Mutating a minibinder against an archaeal deaminase domain

The target was a CMP/dCMP-type deaminase domain-containing protein from a Euryarchaeota archaeon.

Target sequence: MGKIERPSLESLIMDFTMSLTRRATCKRFQVGCVITSEDMTQIYGFGYNGTAKGLSHDDCRADQQGLCGCVHAEVNALIKVRANDPRKVVFVTAQPCVTCAKAIVNSGVSKVYYRATYRSDEGLDVVRKVGIDVERV

Starting binder sequence: NNERPSVEEMMILHDMVENGEIDVDSPDFTVDVLGDAFAKKAGPDSAELVSALRNNPVVRDMVLDLVQGQ

Predicted structure:
């Protein structure tokens, strides 16, 4: 029985992205994001949610929806990208909110991988509406 | 140049820190110490990343964010 399943490259990258979430400063909900080339061989940027640089990490209000002052993982990853590739791939450990989805749409992204569902599908709907491929891994 | 680390290189670097193969919090930690450890682990294919750690601030900052945190 040759049932040894070789993990897909996207699954391996998602597992790596999940491991980054241990560094998130939000104590309740930890999100990581990795951005790669289209063939998923190069990393263009990554991030995890956290307060803005130079601000206190002690004021985490993760128990109150919409009051967390953390910068979302997707934003932290996207702002680090210096590549002018119009077909980047996004890995995010939880489905994006509408605001982050719009940032993804504006960033030259051809595919979004996500793992956990969170709140609503509104962000995914934004990404899909503009023709970006979406896949849960 | 504007070359980016491979996914594989970033995963190796991450594992080195997680496994305690390098202490990124040591006062003796430098980019050169990191590059030497990476070269030992990754072998002869390490040369581009090691050079980029010294010479490419975009790559260096990305790697340092990975191993030391944002």

All the structures and binding outcomes that follow were computational predictions, and none was measured.

In the first trial, introducing Leu66Trp gave a decline in predicted binding. Leu66, in the binder's fourth helix, had rested against the target's Phe16 and Phe46. With tryptophan there, the binder could not be placed reliably on the target, so we had no new contacts to inspect. Perhaps the double ring was too bulky for that space. We kept the starting design.

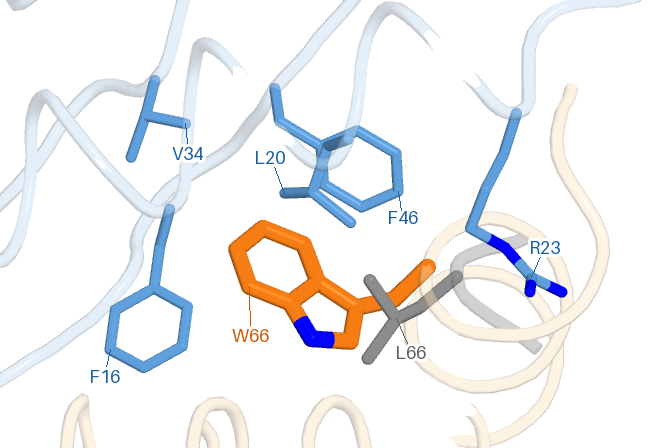
Leu66Trp near the target's Phe16, Leu20 and Phe46, with the old side chain in gray, the new one in orange and target residues in blue. The close-ups each come from a single predicted structure, whose polar contacts are dashed; a bond that most other predictions lack is treated as absent in the text.

The second trial paired Met11Leu with Met62Gln: predicted binding deteriorated sharply versus the best design so far. Met11, in the first helix, had touched the target's Leu12, Ile13 and Phe16, while Met62, in the fourth, had lain against its Tyr44 and Phe46. The variant had no dependable bound structure. Branching at 11 or polarity at 62 might have disturbed these greasy contacts, but we could not tell which.

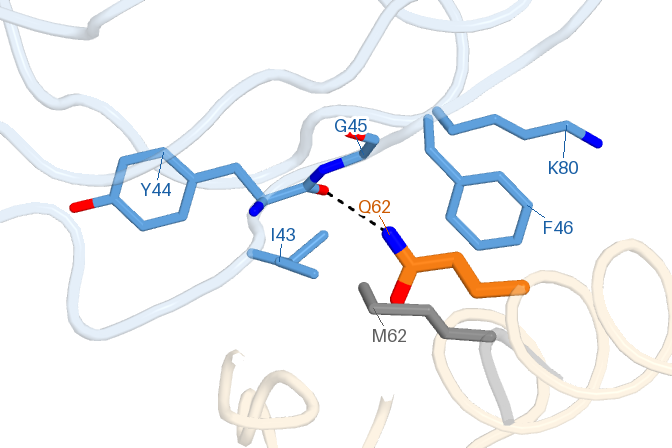
Met62Gln beside the target's Tyr44, Phe46 and Lys80.

When we introduced Asp65Met and Gln70Phe, what we saw was much looser predicted binding. Asp65 had touched the target's Phe46 and formed a salt bridge with its Lys80. Gln70, at the binder's tip, had met the target's Tyr48 and hydrogen-bonded to it through the backbone. Methionine could not have kept the salt bridge, but with paired mutations and an uncertain complex, that was only one possible cause.

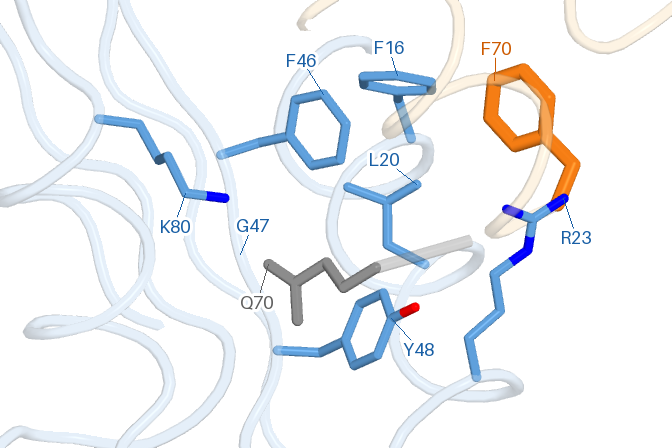
Gln70Phe, with the variant overlaid on the earlier design's pose, near the target's Phe46, Gly47 and Tyr48.

Next, Pro5Leu and Met11Tyr were examined. Predicted binding was diminished by the pair, and the binder's position was left unresolved. Pro5, in the opening loop, had shared a backbone hydrogen bond with the target's Ile43. Losing proline may have loosened that loop, or tyrosine may have crowded the target's Leu12, Ile13 and Phe16.

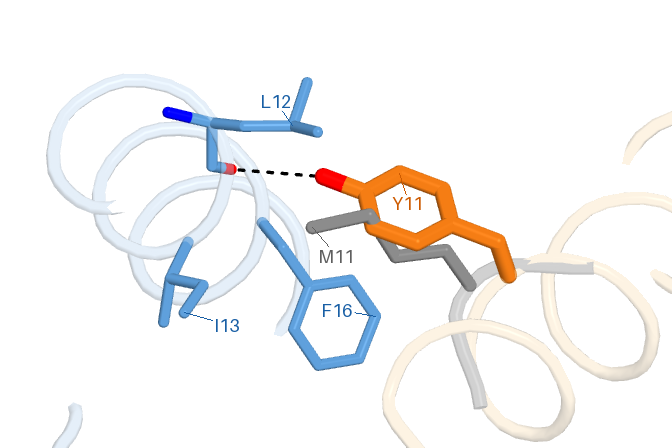
Met11Tyr beside the target's Leu12, Ile13 and Phe16.

Introducing Asp65Glu gave no real shift in predicted binding. The longer side chain kept both the contact with the target's Phe46 and the salt bridge to its Lys80, and also leaned against that lysine. Either acid seemed to serve here, and we stayed with aspartate.

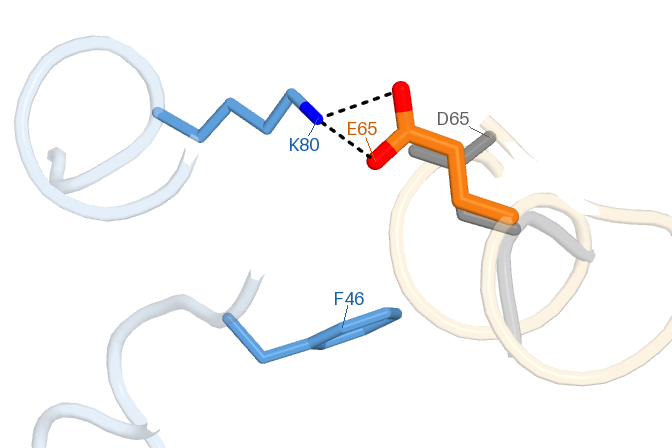
Asp65Glu beside the target's Phe46 and Lys80.

The sixth trial was Val58Gln: predicted binding held steady. Val58, in the fourth helix, had sat against the target's Arg82, whereas glutamine only grazed it. The binder's Met62 also lost contact with the target's Tyr44. These losses apparently cost little, but with nothing gained, the starting design remained the best so far.

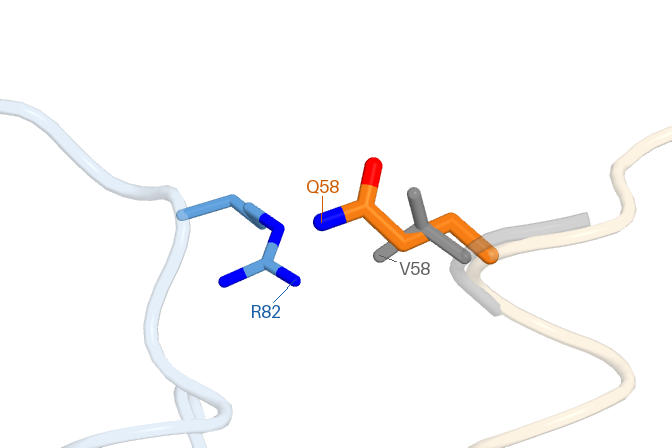
Val58Gln beside the target's Arg82.

When we introduced Met62Leu, Val67Thr and Gln70Phe, the model gave far looser binding and no trustworthy arrangement of the two proteins. Val67 had only brushed the target's Arg23, so the firmer contacts at stake were those of Met62 with the target's Tyr44 and Phe46, and Gln70 with its Tyr48. Both positions had figured in earlier setbacks, though never alone.

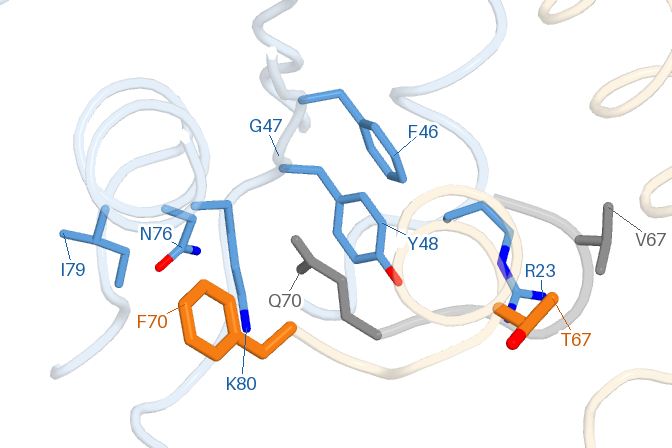
Gln70Phe and Val67Thr near the target's Arg23, Tyr48 and Asn76.

In the eighth trial, Glu3Asp and Glu48Pro were examined. Predicted binding was greatly enhanced. Neither position, one in the binder's opening loop and the other in its third helix, held a lasting contact with the target before or after, so the contacts did not explain the gain. Proline restricts the backbone and might have favored a useful binder shape, but neither mutation was tested separately. We carried both forward in the new best design so far.

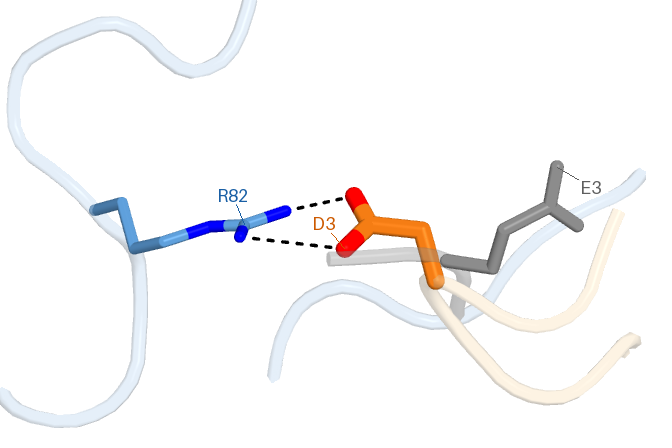
Glu3Asp near the target's Arg82.

Introducing Val7Met, Asp65Pro and Leu66Ile brought a steep decline in predicted binding, with no reliable complex. Val7, in the first helix, had nestled among the target's Ile13, Thr41, Gln42 and Ile43, sharing a backbone hydrogen bond with Thr41. Methionine might have overfilled that space. Proline at 65 removed the acid facing the target's Lys80 and risked distorting the helix, while isoleucine reshaped the contact with its Phe46. Any of these could have contributed.

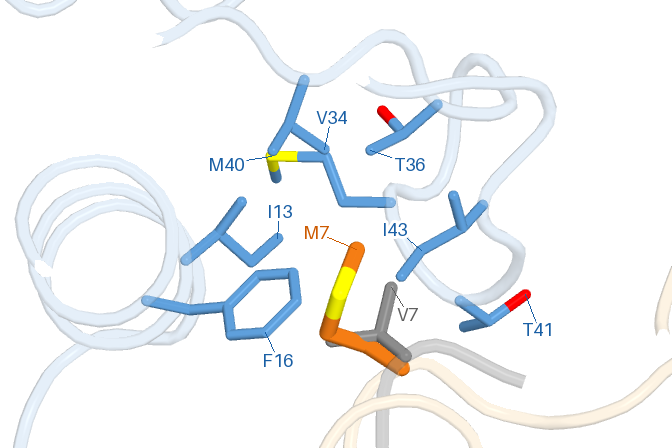
Val7Met among the target's Ile13, Thr41 and Ile43.

The tenth trial was Glu18Leu: predicted binding improved over the best design so far. Glu18, in the first helix, had formed a salt bridge with the target's Arg22, and leucine lay against that arginine instead. The binder's His14 gained contact with the target's Leu20, and Asp65 with its Lys80, although Leu66 left its Phe16. An exposed salt bridge competes with water, so nonpolar contact with arginine's long side chain may have been worth more. Leu18 was carried forward.

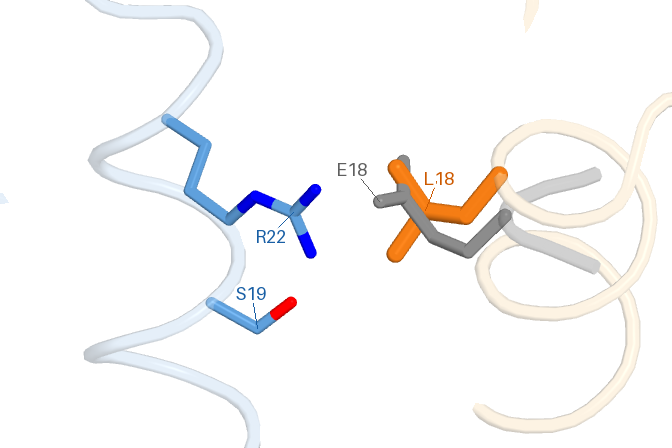
Glu18Leu beside the target's Ser19 and Arg22.

When we introduced His14Gln, what we saw was much looser predicted binding. His14, in the first helix, had fitted against the target's Phe16, Ser19 and Leu20 while hydrogen-bonding to Ser19. Glutamine kept only the hydrogen bond. The binder's Val7 and Met10 picked up the target's Phe16, but Arg4 lost its hold on the target's Tyr44 backbone and Arg82. This single mutation suggested that the fit of the histidine ring mattered beyond its hydrogen bond.

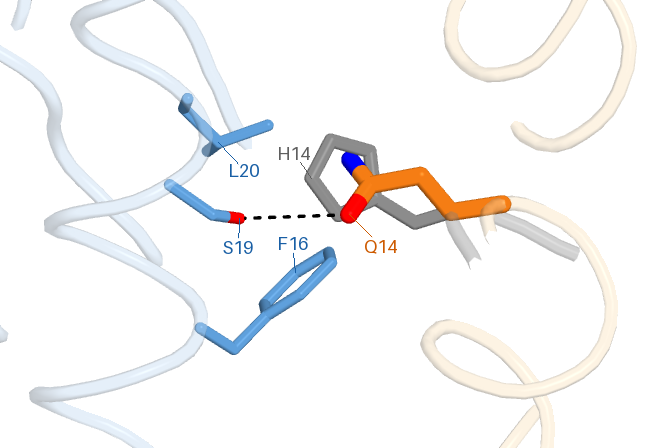
His14Gln beside the target's Phe16, Ser19 and Leu20.

Then Arg4Leu was examined, and predicted binding was diminished by it. By this stage Arg4, in the opening loop, hydrogen-bonded to the backbone of the target's Tyr44 and Lys80, touched its Tyr44 and Arg82, and formed a salt bridge with its Asp85. Leucine kept just the Tyr44 contact. It removed a positive charge from beside the target's Arg82, but that relief apparently did not repay the lost interactions.

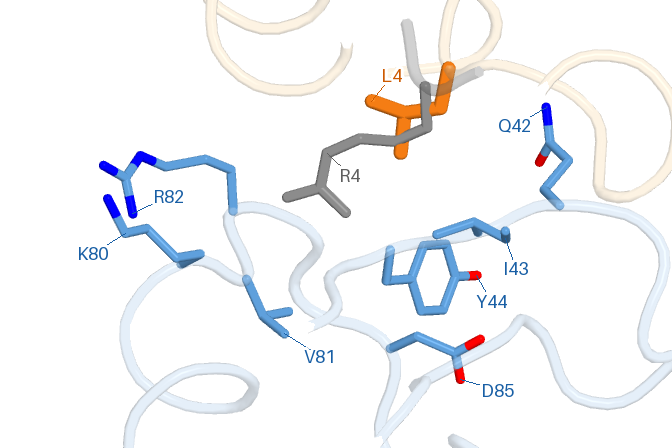
Arg4Leu near the target's Tyr44, Arg82 and Asp85.

Introducing His14Ser and Gln68Val gave a large decline in predicted binding. The small serine scarcely reached the target's Phe16 and Ser19, and lost both Leu20 and the hydrogen bond. In the fourth helix, Gln68 had only skimmed the target's Arg23, whereas Val68 hydrogen-bonded to it through the backbone. The binder's Arg4 also lost its salt bridge. Given the glutamine result at 14, the missing ring was the likelier cause, though not an isolated one.

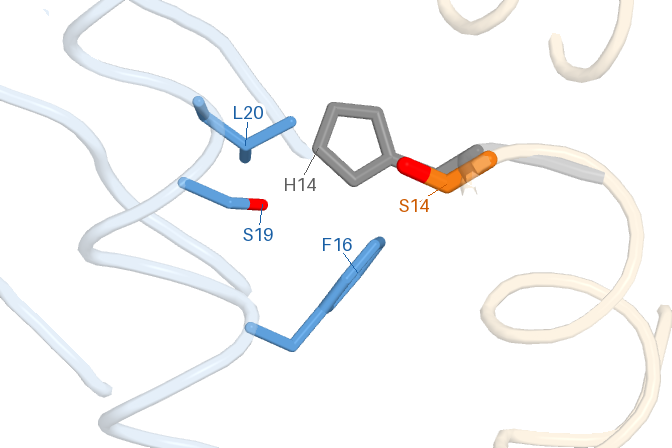
His14Ser beside the target's Phe16, Ser19 and Leu20.

The fourteenth trial combined Met10Lys and Leu66Phe: predicted binding deteriorated badly, and no convincing complex emerged. Met10, in the first helix, had covered the target's Ile43 and Phe46. Leu66 had also touched Phe46, and its backbone now had a hydrogen bond to the target's Arg23. The pair aimed a charge and a larger ring at one hydrophobic patch, and either might have been unwelcome.

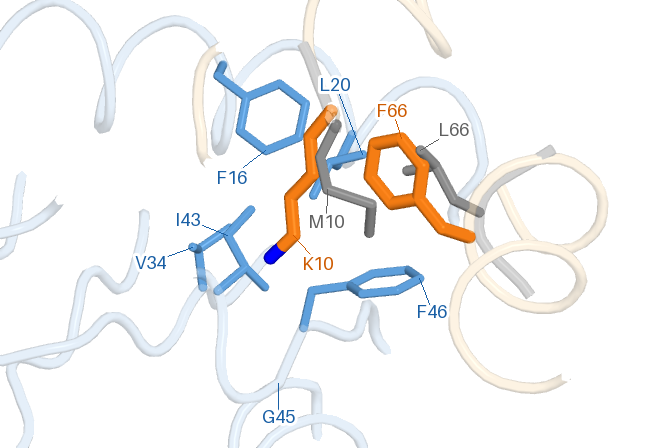
Met10Lys and Leu66Phe, with the variant overlaid on the earlier design's pose, near the target's Phe16, Ile43 and Phe46.

When we introduced Leu66Met alone, predicted binding was looser. Methionine reached beyond the target's Phe46 to its Phe16, Leu20 and Ile43, but the backbone hydrogen bond to its Arg23 disappeared. The binder's Asp25 gained a salt bridge with that arginine, while Met10 lost the target's Phe46 and Leu18 its Arg22. A broader reach at 66 seemed to come at the expense of the surrounding fit.

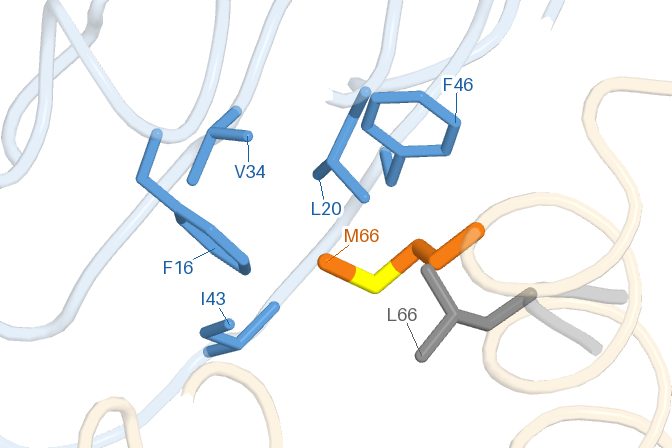
Leu66Met among the target's Phe16, Leu20, Ile43 and Phe46.

Next, Asp65Glu and Leu66Val were examined. Predicted binding was greatly diminished. Glutamate kept the salt bridge to the target's Lys80. Valine touched its Phe16, Leu20 and Phe46, but the hydrogen bond to Arg23 was gone, and again the binder's Met10 and Leu18 lost the target's Phe46 and Arg22, respectively. Since Asp65Glu had been neutral in the starting design, suspicion fell on valine, which is shorter than leucine and less suited to a helix.

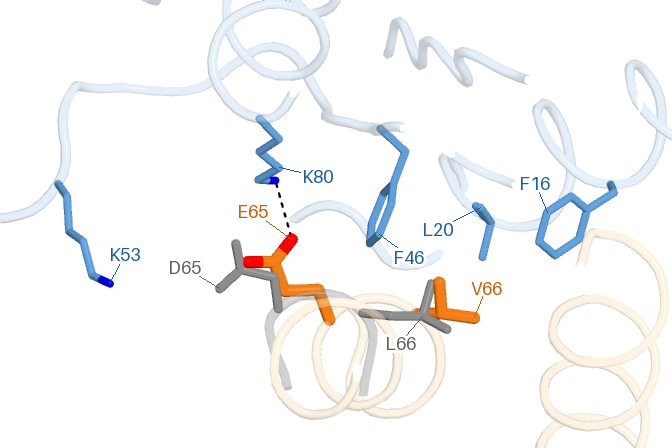
Asp65Glu and Leu66Val near the target's Phe16, Phe46 and Lys80.

Introducing Asn1Ser, Asn2His and Arg4Phe gave an improvement in predicted binding. Asn1 had hydrogen-bonded through its backbone to the target's Gln42, and Asn2 had just brushed it, but neither replacement kept a stable contact. Phe4 gave up arginine's hydrogen bonds and salt bridge and settled against the target's Gln42, Tyr44, Arg82 and Ala83. A broad, uncharged ring could plausibly fill that site better than leucine while avoiding arginine's repulsion from Arg82. The credit belonged to the three mutations together, and all entered the best design so far.

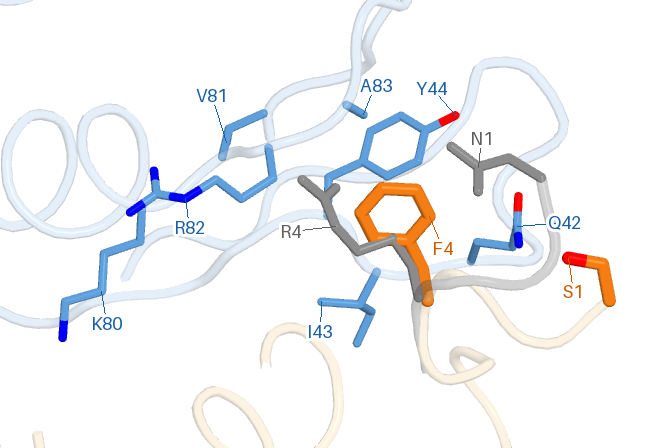
Arg4Phe and Asn1Ser near the target's Gln42, Tyr44, Arg82 and Ala83.

The eighteenth trial combined Phe4Leu, Val17Phe and Leu66Phe: predicted binding deteriorated sharply. Leu4 retained only the target's Tyr44. In the first helix, Phe17 rested on the target's Arg23, which valine had hardly reached. Phe66 added the target's Phe16 and Leu20 and kept the Arg23 hydrogen bond, yet the binder's Met10 lost the target's Phe46, and Met62 lost its Ile43 and Gly45. Both the smaller residue at 4 and crowding at 66 were plausible causes.

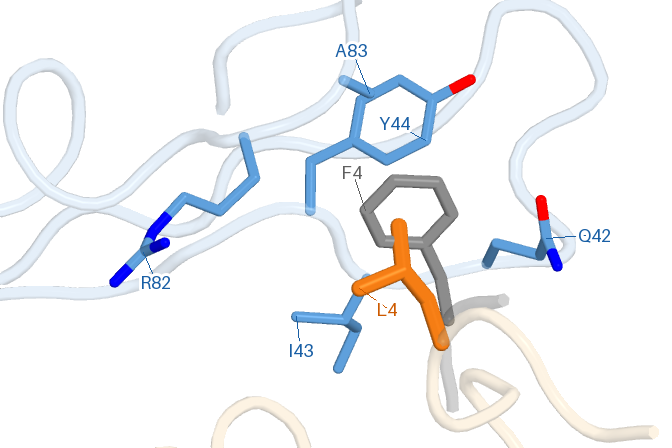
Phe4Leu near the target's Gln42, Tyr44, Arg82 and Ala83.

The best design overall was therefore the one from the seventeenth trial, carrying Asn1Ser, Asn2His, Glu3Asp, Arg4Phe, Glu18Leu and Glu48Pro. Its interface was modelled with confidence, and it was predicted to bind far better than the starting design.

Final binder sequence: SHDFPSVEEMMILHDMVLNGEIDVDSPDFTVDVLGDAFAKKAGPDSAPLVSALRNNPVVRDMVLDLVQGQ

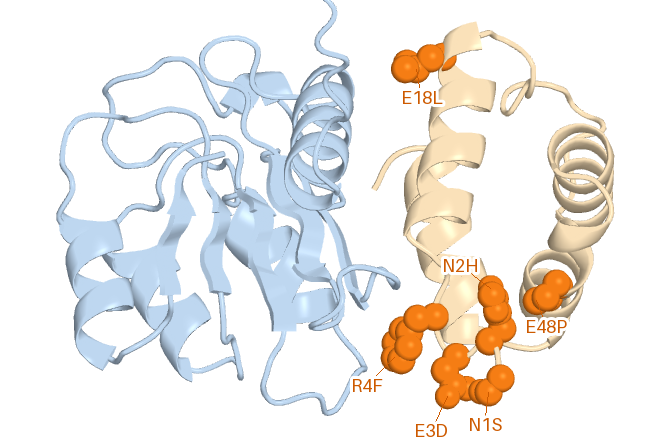
The whole final complex, with the target in pale blue, the binder in pale orange and side chains that differ from the start as orange spheres.

So what did this target want from a binder? The predictions favored a close nonpolar fit over the target's Ile13, Phe16, Ile43, Tyr44 and Phe46, supplied by the binder's Val7, Met10, Met11, Met62 and Leu66. The evidence was clearest for leucine at 66, since the others were changed only in combinations. They also favored a histidine ring at 14 against the target's Phe16, Ser19 and Leu20, leucine over glutamate at 18 near its Arg22, and, as part of a group, phenylalanine at 4 beside its Tyr44 and Arg82.

Around that core, the favored design kept an acid at 65 for the target's Lys80, and backbone hydrogen bonds from the binder's Pro5, Val7, Leu66 and Gln70. It also carried Asp3 and Pro48, whose joint benefit came without lasting target contact. The predictions argued against leucine at 4, losing the ring at 14, swapping out leucine at 66 and, more tentatively, putting polar or charged side chains into the hydrophobic core. Above all, they favored side chains that fitted the target while leaving their neighbors' contacts intact.